# Fitting a Helical Minibinder to a Methionine-Rich Surface

Methionine, with its flexible, greasy side chain, turns up all over the site we will look at today. Our target was a DUF305 domain-containing protein from Mesorhizobium, and our binder had 71 residues and two helices.

Target sequence: MIAAALGLAMVLSAPTFAQTNTGAMDHGSMPMGEMTGASKAYMDAMQKMDDEMGAMKMTGKPGVDFAKMMIPHHQSAIDMAKAYLESDEKDPELVKLSNEIVAAQETEIAFLKAWLEKNDQ

Starting binder: MNLSEKIRMFLRAMRRIKRRMRRMRNYLLENGAEKLAELFSRVFEKLMALMEIILMMMRAEERRERRRRSQ

Co-folded model of the target and the binder:
């Protein structure tokens, strides 16, 4: 039951990409002491995810616990991907990856929330 | 907070997230939810890859700042 419901909506088609790529952009006017909007957004997404995952209590129902953990995970990935897309970085493979993350994981969050409304009790 | 400090905070957050994800995976396995544990691992790997790319970009920015200040 739980496995069937989770398999229905989860499409994880984004390629695994662990290659080290260095973007050599020179922004001589960028302030040292403050993060740009993208860097701040990355940190905010990480902190929000850590806070939400740390506050989670296990219910003892594996499907419910999985779904509850996946929502902050997905939201953080979406937030980081959007921040990358709004940055000055223009790597085509990372742009493609970022767009795929946003599209797939927004749909998955909606599914997980609806599933929890029916199954978290 | 300077960029080096923010990179260190990002690394600490990554380690905490990694630990939480491993604990959840083990919990799923201990409760017989092997397909959920596999799905969880695949989703986690994609997030880790994104976080590592972001870290790489933050470190590249830090190196550019150091070069400007060393002139």
């Amino acid at each position: 039951m739980i496995a069937a419901a989770l398999g229905l909506a989860m499409v994880l088609s984004a390629p695994t990409f662990a290659q080290t790529n260095t973007g050599a952009m020179d922004h001589g006017s960028m302030p040292m002491g403050e993060m740009t909007g993208a860097s701040k957004a990355y940190m905010d997404a990480m902190q929000k995810m850590d806070d939400e995952m740390g506050a989670m209590k296990m219910t003892g129902k594996p499907g419910v616990d999985f779904a509850k953990m996946m929502i902050p995970h997905h939201q953080s990935a979406i937030d980081m991907a959007k921040a990358y897309l709004e940055s000055d970085e223009k790597d085509p493979e990372l742009v493609k990856l970022s767009n795929e993350i946003v599209a797939a994981q927004e749909t998955e969050i909606a599914f997980l929330k609806a599933w929890l409304e029916k199954n978290d009790q | 907070m300077n960029l080096s400090e923010k990179i260190r905070m990002f690394l600490r957050a990554m380690r905490r997230i990694k630990r939480r994800m491993r604990r959840m995976r083990n919990y799923l396995l201990e409760n017989g939810a092997e397909k959920l544990a596999e799905l969880f691992s695949r989703v986690f790997e994609k997030l880790m890859a994104l976080m590592e790319i972001i870290l790489m970009m933050m470190r590249a920015e830090e190196r550019r700042e150091r070069r400007r200040r060393s002139q």

Every structure and every verdict on binding came from computation, with nothing measured. A script chose the mutations, which were always in the binder, and each variant was compared with its parent, the best design so far.

## The second helix and the flanks

With E61D adopted, the binder was predicted to hold the target about as before. Neither glutamate nor the shorter aspartate made steady contact, and we kept the parent.

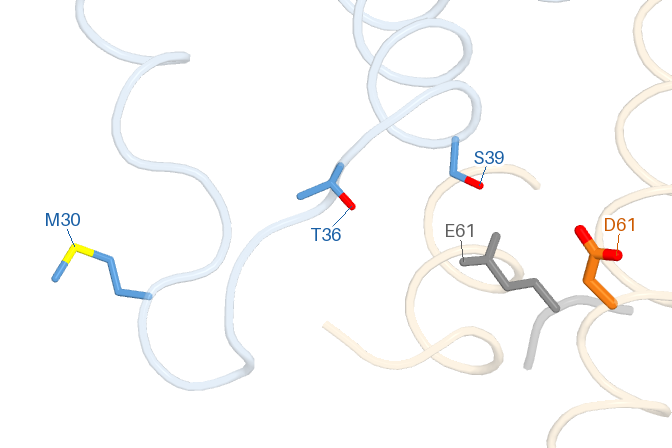
E61D near target Met30, Thr36 and Ser39, with the old side chain gray, the new one orange and target residues blue. Only one of the repeated predictions is pictured each time, with dashes for its possible hydrogen bonds; the text follows the consensus of the predictions, so the two can differ.

The F44M change seemed to do nothing for predicted binding. Phe44 had only grazed target His73, and methionine found no lasting partner. The pose shifted, but the parent stayed.

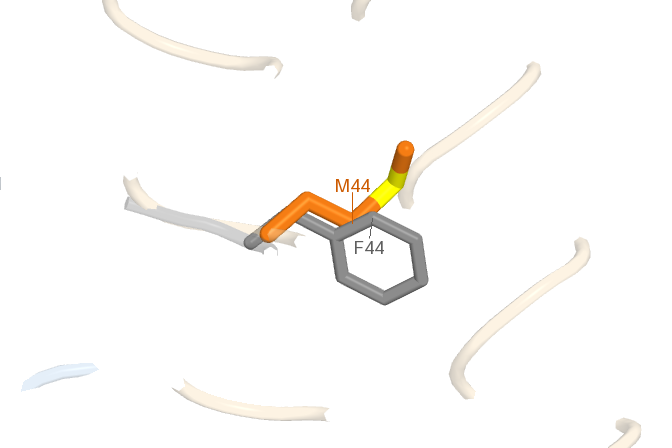
F44M, with the old binder overlaid on the new pose and no target residue close enough to draw.

L3W+L28Y+K46I+R68T made predicted binding weaker and left no reliable pose. Of these binder residues, only Leu28 had been well packed, against target Pro62 and Phe66. Tyrosine may have crowded that spot, though we cannot separate the mutations.

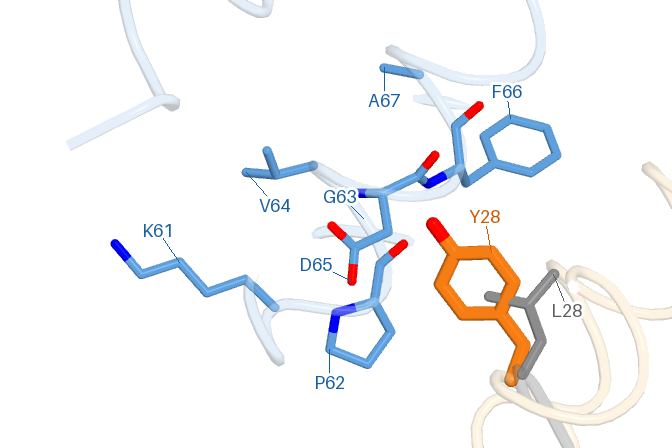
L28Y, overlaid on the earlier pose, near target Pro62, Asp65 and Phe66.

E65K yielded a binder expected to grip about as firmly as the parent, which we retained. Neither side chain engaged the target steadily, which probably explains why reversing the charge mattered so little.

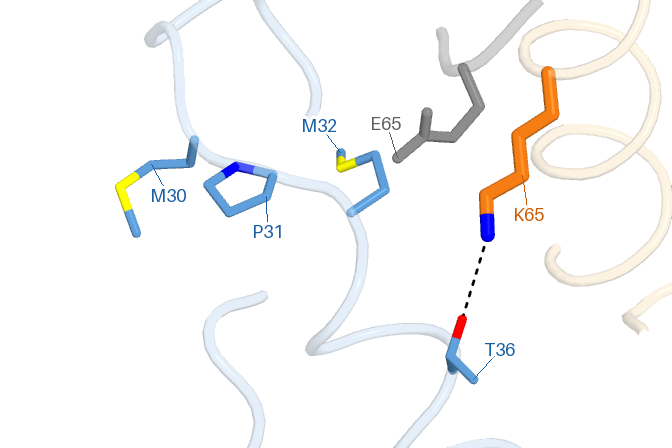
E65K near target Met30, Pro31, Met32 and Thr36.

## Around target Asp50 and Met80

Relative to the parent, R20F seemed to disfavor the modelled complex. Binder Arg20 had formed a salt bridge with target Asp50 while packing on Met53. The variant could not be placed with confidence, plausibly because an uncharged ring cannot replace that bridge.

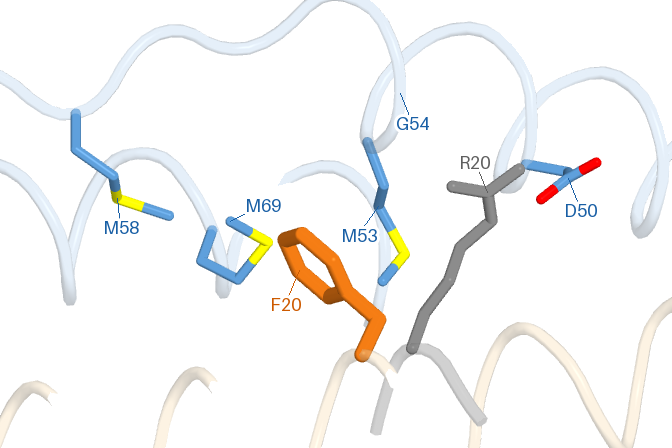
R20F near target Asp50, Met53 and Gly54.

Once L50F was introduced, the binder was predicted to bind more tightly. Leucine had rested on target Met80; phenylalanine, in a shifted pose, also reached Ala81, Leu97 and Ile101. The larger ring apparently filled a hydrophobic pocket that leucine had underused. This became the parent.

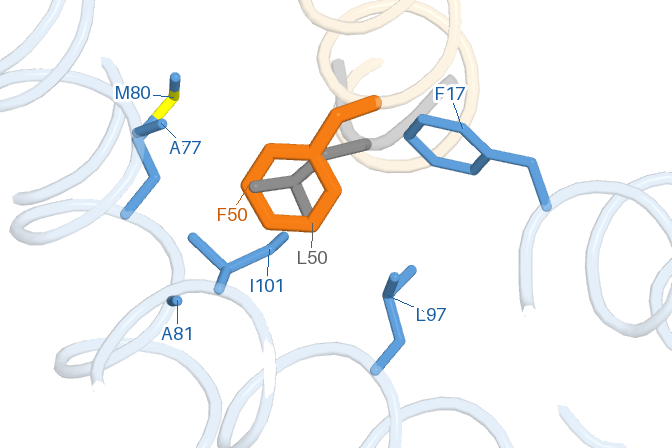
L50F among target Met80, Ala81, Leu97 and Ile101.

The R20Q+L36F+L47Q+E61Y change seemed to hurt predicted binding badly, leaving no trustworthy pose. It removed the charge facing target Asp50 and put a polar amide where binder Leu47 had packed on target Met49 and His73. Either could have been costly, as could the rings introduced where the parent met target Phe66 and Met35.

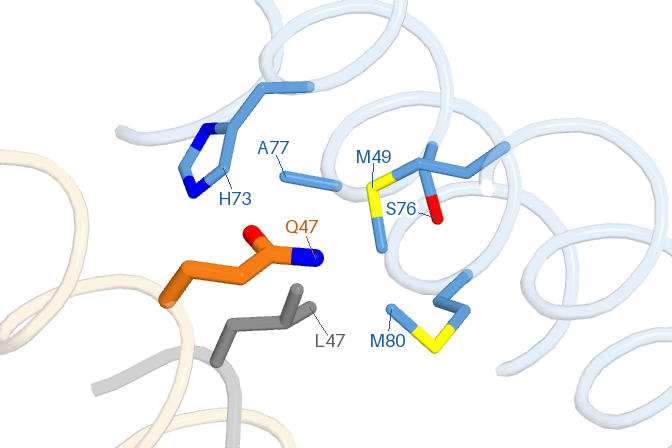
L47Q near target Met49, His73, Ala77 and Met80.

## The length of both helices

E61K made predicted binding essentially no different, so the parent stayed. Binder Glu61 now lay against target Met35, and lysine did likewise, suggesting that the contact depended little on charge.

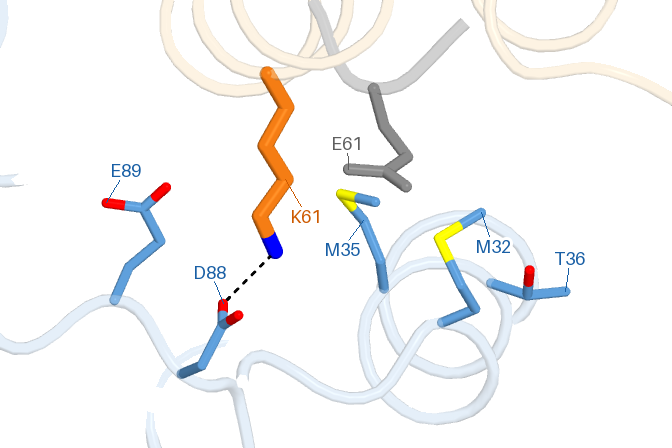
E61K near target Met32, Met35 and Thr36.

R16N+L28A+V43A+E65G yielded a binder expected to grip far less firmly, with no dependable pose. Binder Arg16 had bridged to target Asp50, Leu28 had covered target Pro62 and Phe66, and Val43 had packed on target Met70 and His73. Shortening them together probably sacrificed both charge pairing and packing.

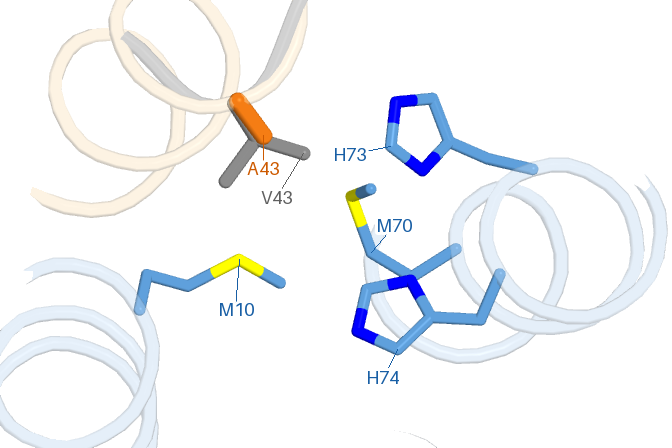
V43A, overlaid on the earlier pose, near target Met10, Met70, His73 and His74.

Compared with the parent, R20T appeared to disfavor binding in the model. Threonine preserved the packing on target Met53 but lost the salt bridge to Asp50. Alongside R20F, this suggested that nonpolar contact alone was insufficient here.

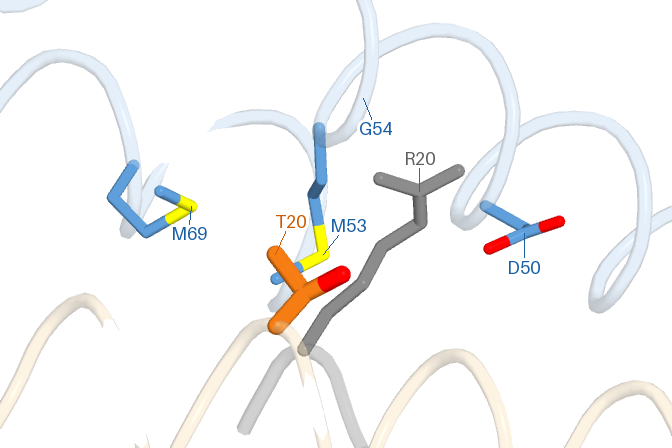
R20T near target Asp50, Met53 and Gly54.

With R16E+R20T+L28I+N31L in place, the binder was predicted to bind more loosely. In a shifted pose, binder Thr20 hydrogen-bonded to target Asp50, but Glu16 hardly reached it, and the salt bridges were gone. Binder Ile28 traded target Pro62 and Phe66 for Met69, while Leu31 met target Gly60 and Pro62. These contacts apparently could not compensate.

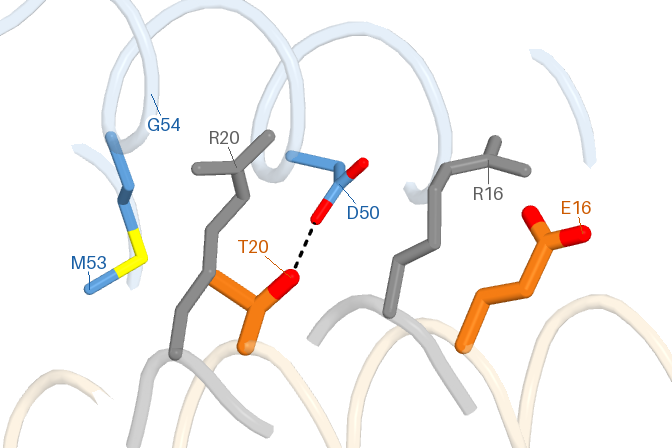
R20T and R16E near target Asp50, Met53 and Gly54.

The E65R change seemed to do little to predicted binding. Arginine brushed target Thr36, where glutamate had made no steady contact, and the parent stood.

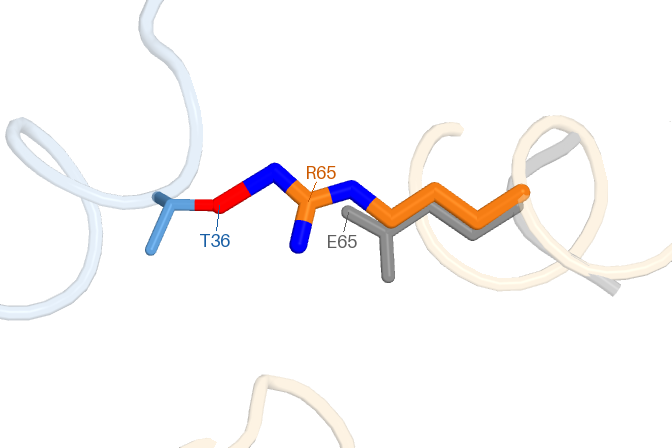
E65R near target Thr36, with the old binder overlaid on the new pose.

## The start of the first helix

F10W+M24H+L28V+R42H made predicted binding much weaker, and no pose was convincing. Binder Phe10 had nestled against target Tyr42, Met46 and Met80, and Met24 against target Met58, Asp65 and Met69. A bulkier ring, a more polar histidine at 24 or the shortening of Leu28 could each have spoiled the fit.

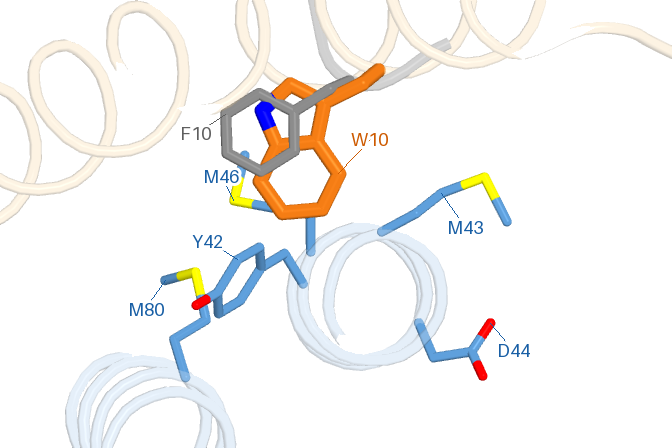
F10W, overlaid on the earlier pose, near target Tyr42, Met43, Met46 and Met80.

F10L yielded a binder expected to grip more firmly, and it became the parent. Leucine kept target Met46 but gave up Tyr42 and Met80, so the local contacts do not explain the gain. Elsewhere some packing was lost, while binder Phe44 reached target Met53 and Met69, and Arg20 added a hydrogen bond to the target's Asp50 backbone.

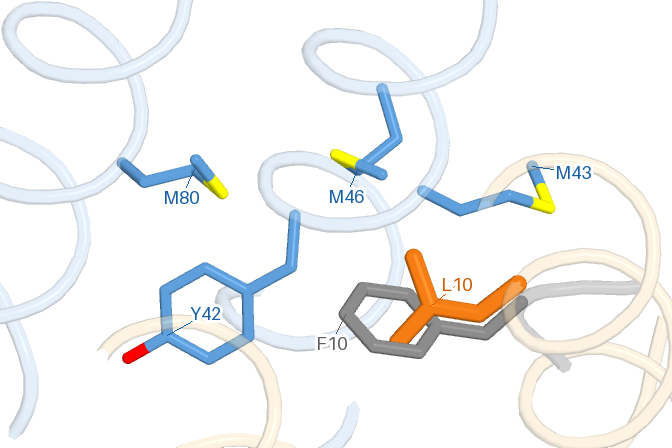
F10L near target Tyr42, Met43, Met46 and Met80.

Relative to that parent, K6Y seemed to favor the modelled complex, and we carried it forward. Lysine had hydrogen-bonded to target Ser39 and the Thr36 backbone, packing on Ser39, Lys40 and Met43. Tyrosine lost those bonds but packed on all these residues. A broad ring may suit this patch better than a positive charge beside target Lys40.

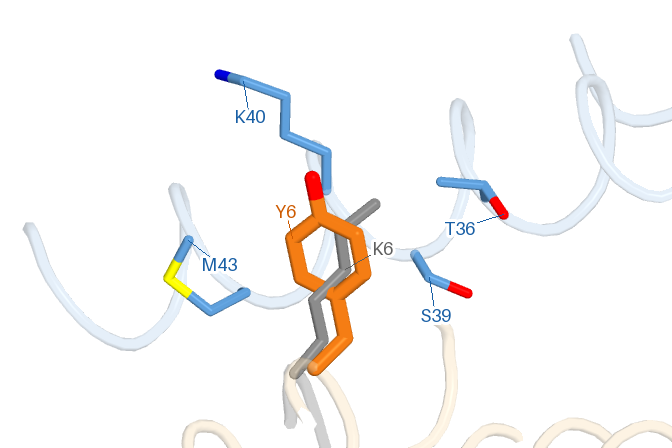
K6Y against target Thr36, Ser39, Lys40 and Met43.

Once L11K was made, the binder was predicted to bind much as before. Neither residue had a steady partner on the target, and the parent remained.

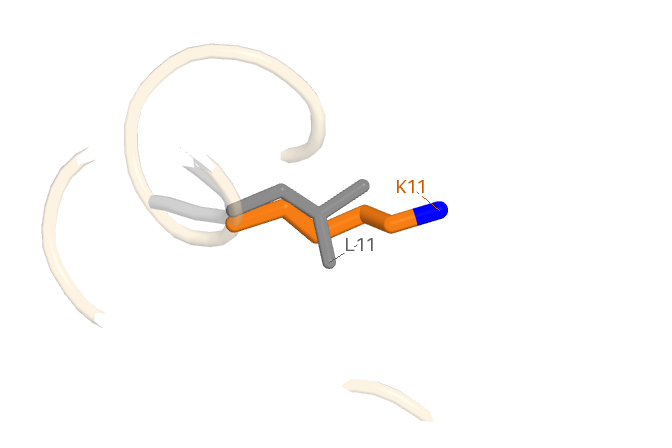
L11K, with no target residue close enough to draw.

## The middle of the interface

The L10A+Y27D+L47F+I53D change seemed to hurt predicted binding severely, with no credible pose. Binder Tyr27 had hydrogen-bonded to target Asp65 and the Gly60 backbone, so an aspartate there risked repulsion. The other mutations shrank a side chain facing target Met46, enlarged one facing His73 and Ala77, and charged one facing Phe17. We cannot apportion the blame.

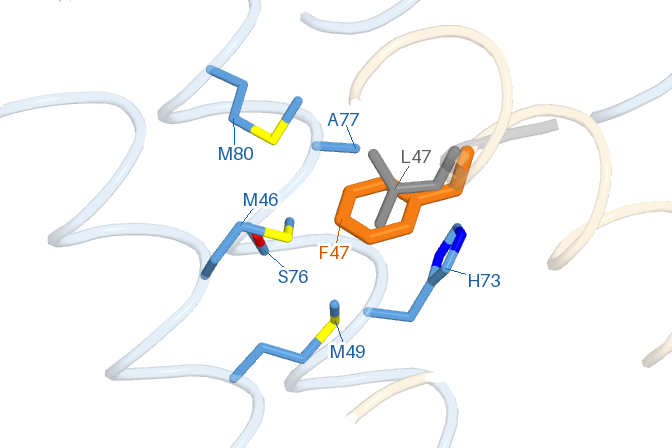
L47F, overlaid on the earlier pose, near target Met49, His73, Ala77 and Met80.

L10F+M14R+I17V+V43E made predicted binding stronger and was adopted. The restored binder Phe10 traded target Met43 for Met80, and Arg14 packed on target Met46, which methionine had only skimmed. Binder Val17 released Met46 but kept target Met49, Asp50 and Met53. Binder Glu43 no longer packed on target His73, yet retained the backbone hydrogen bond to it and the packing on target Met10 and Met70. No mutation earns individual credit, but since F10L had helped earlier, the preference at position 10 may depend on its neighbors.

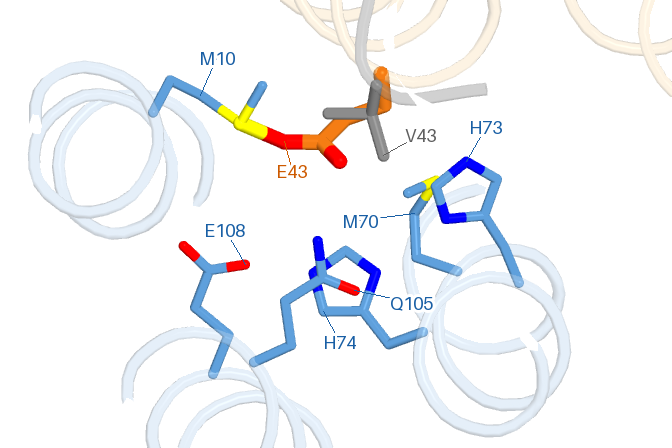
V43E near target Met10, Met70, His73 and His74.

## What this target wants

That variant was the best overall. It differed from the start by K6Y+M14R+I17V+V43E+L50F and was predicted to bind far better, through a confidently modelled interface.

Final binder: MNLSEYIRMFLRARRRVKRRMRRMRNYLLENGAEKLAELFSREFEKLMAFMEIILMMMRAEERRERRRRSQ

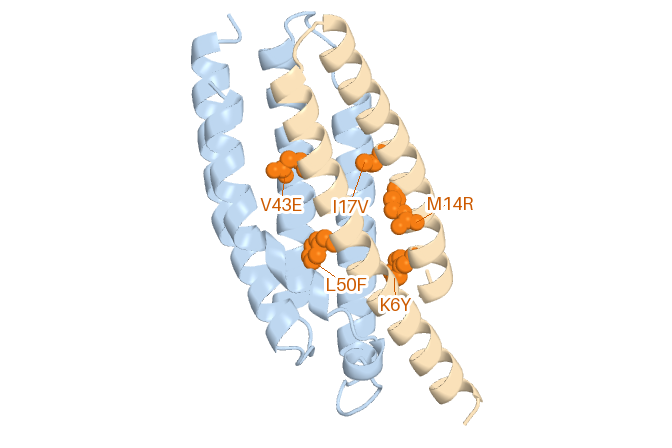
The final complex, with the target pale blue, the binder pale orange and the side chains that differ from the start as orange spheres.

The predictions favored a broad hydrophobic face with a charged anchor. Binder position 20 did best as arginine, joining Arg16 in salt bridges to target Asp50. Aromatic rings were favored at binder position 50, against target Met80, Ala81, Leu97 and Ile101, and at position 6, against target Ser39, Lys40 and Met43. Position 10, over target Met46, accepted leucine or phenylalanine depending on context.

Binder Met24, Tyr27, Leu28 and Leu47 also carried the modelled interface, offering medium-sized nonpolar side chains and a hydroxyl for target Asp65. They were changed only in groups, so the case for preserving them is less direct. The single mutations at binder positions 11, 44, 61 and 65 made little difference.

Above all, the predictions argued against removing the positive charge opposite target Asp50, and they urged caution about shrinking, enlarging or charging several well-packed side chains at once.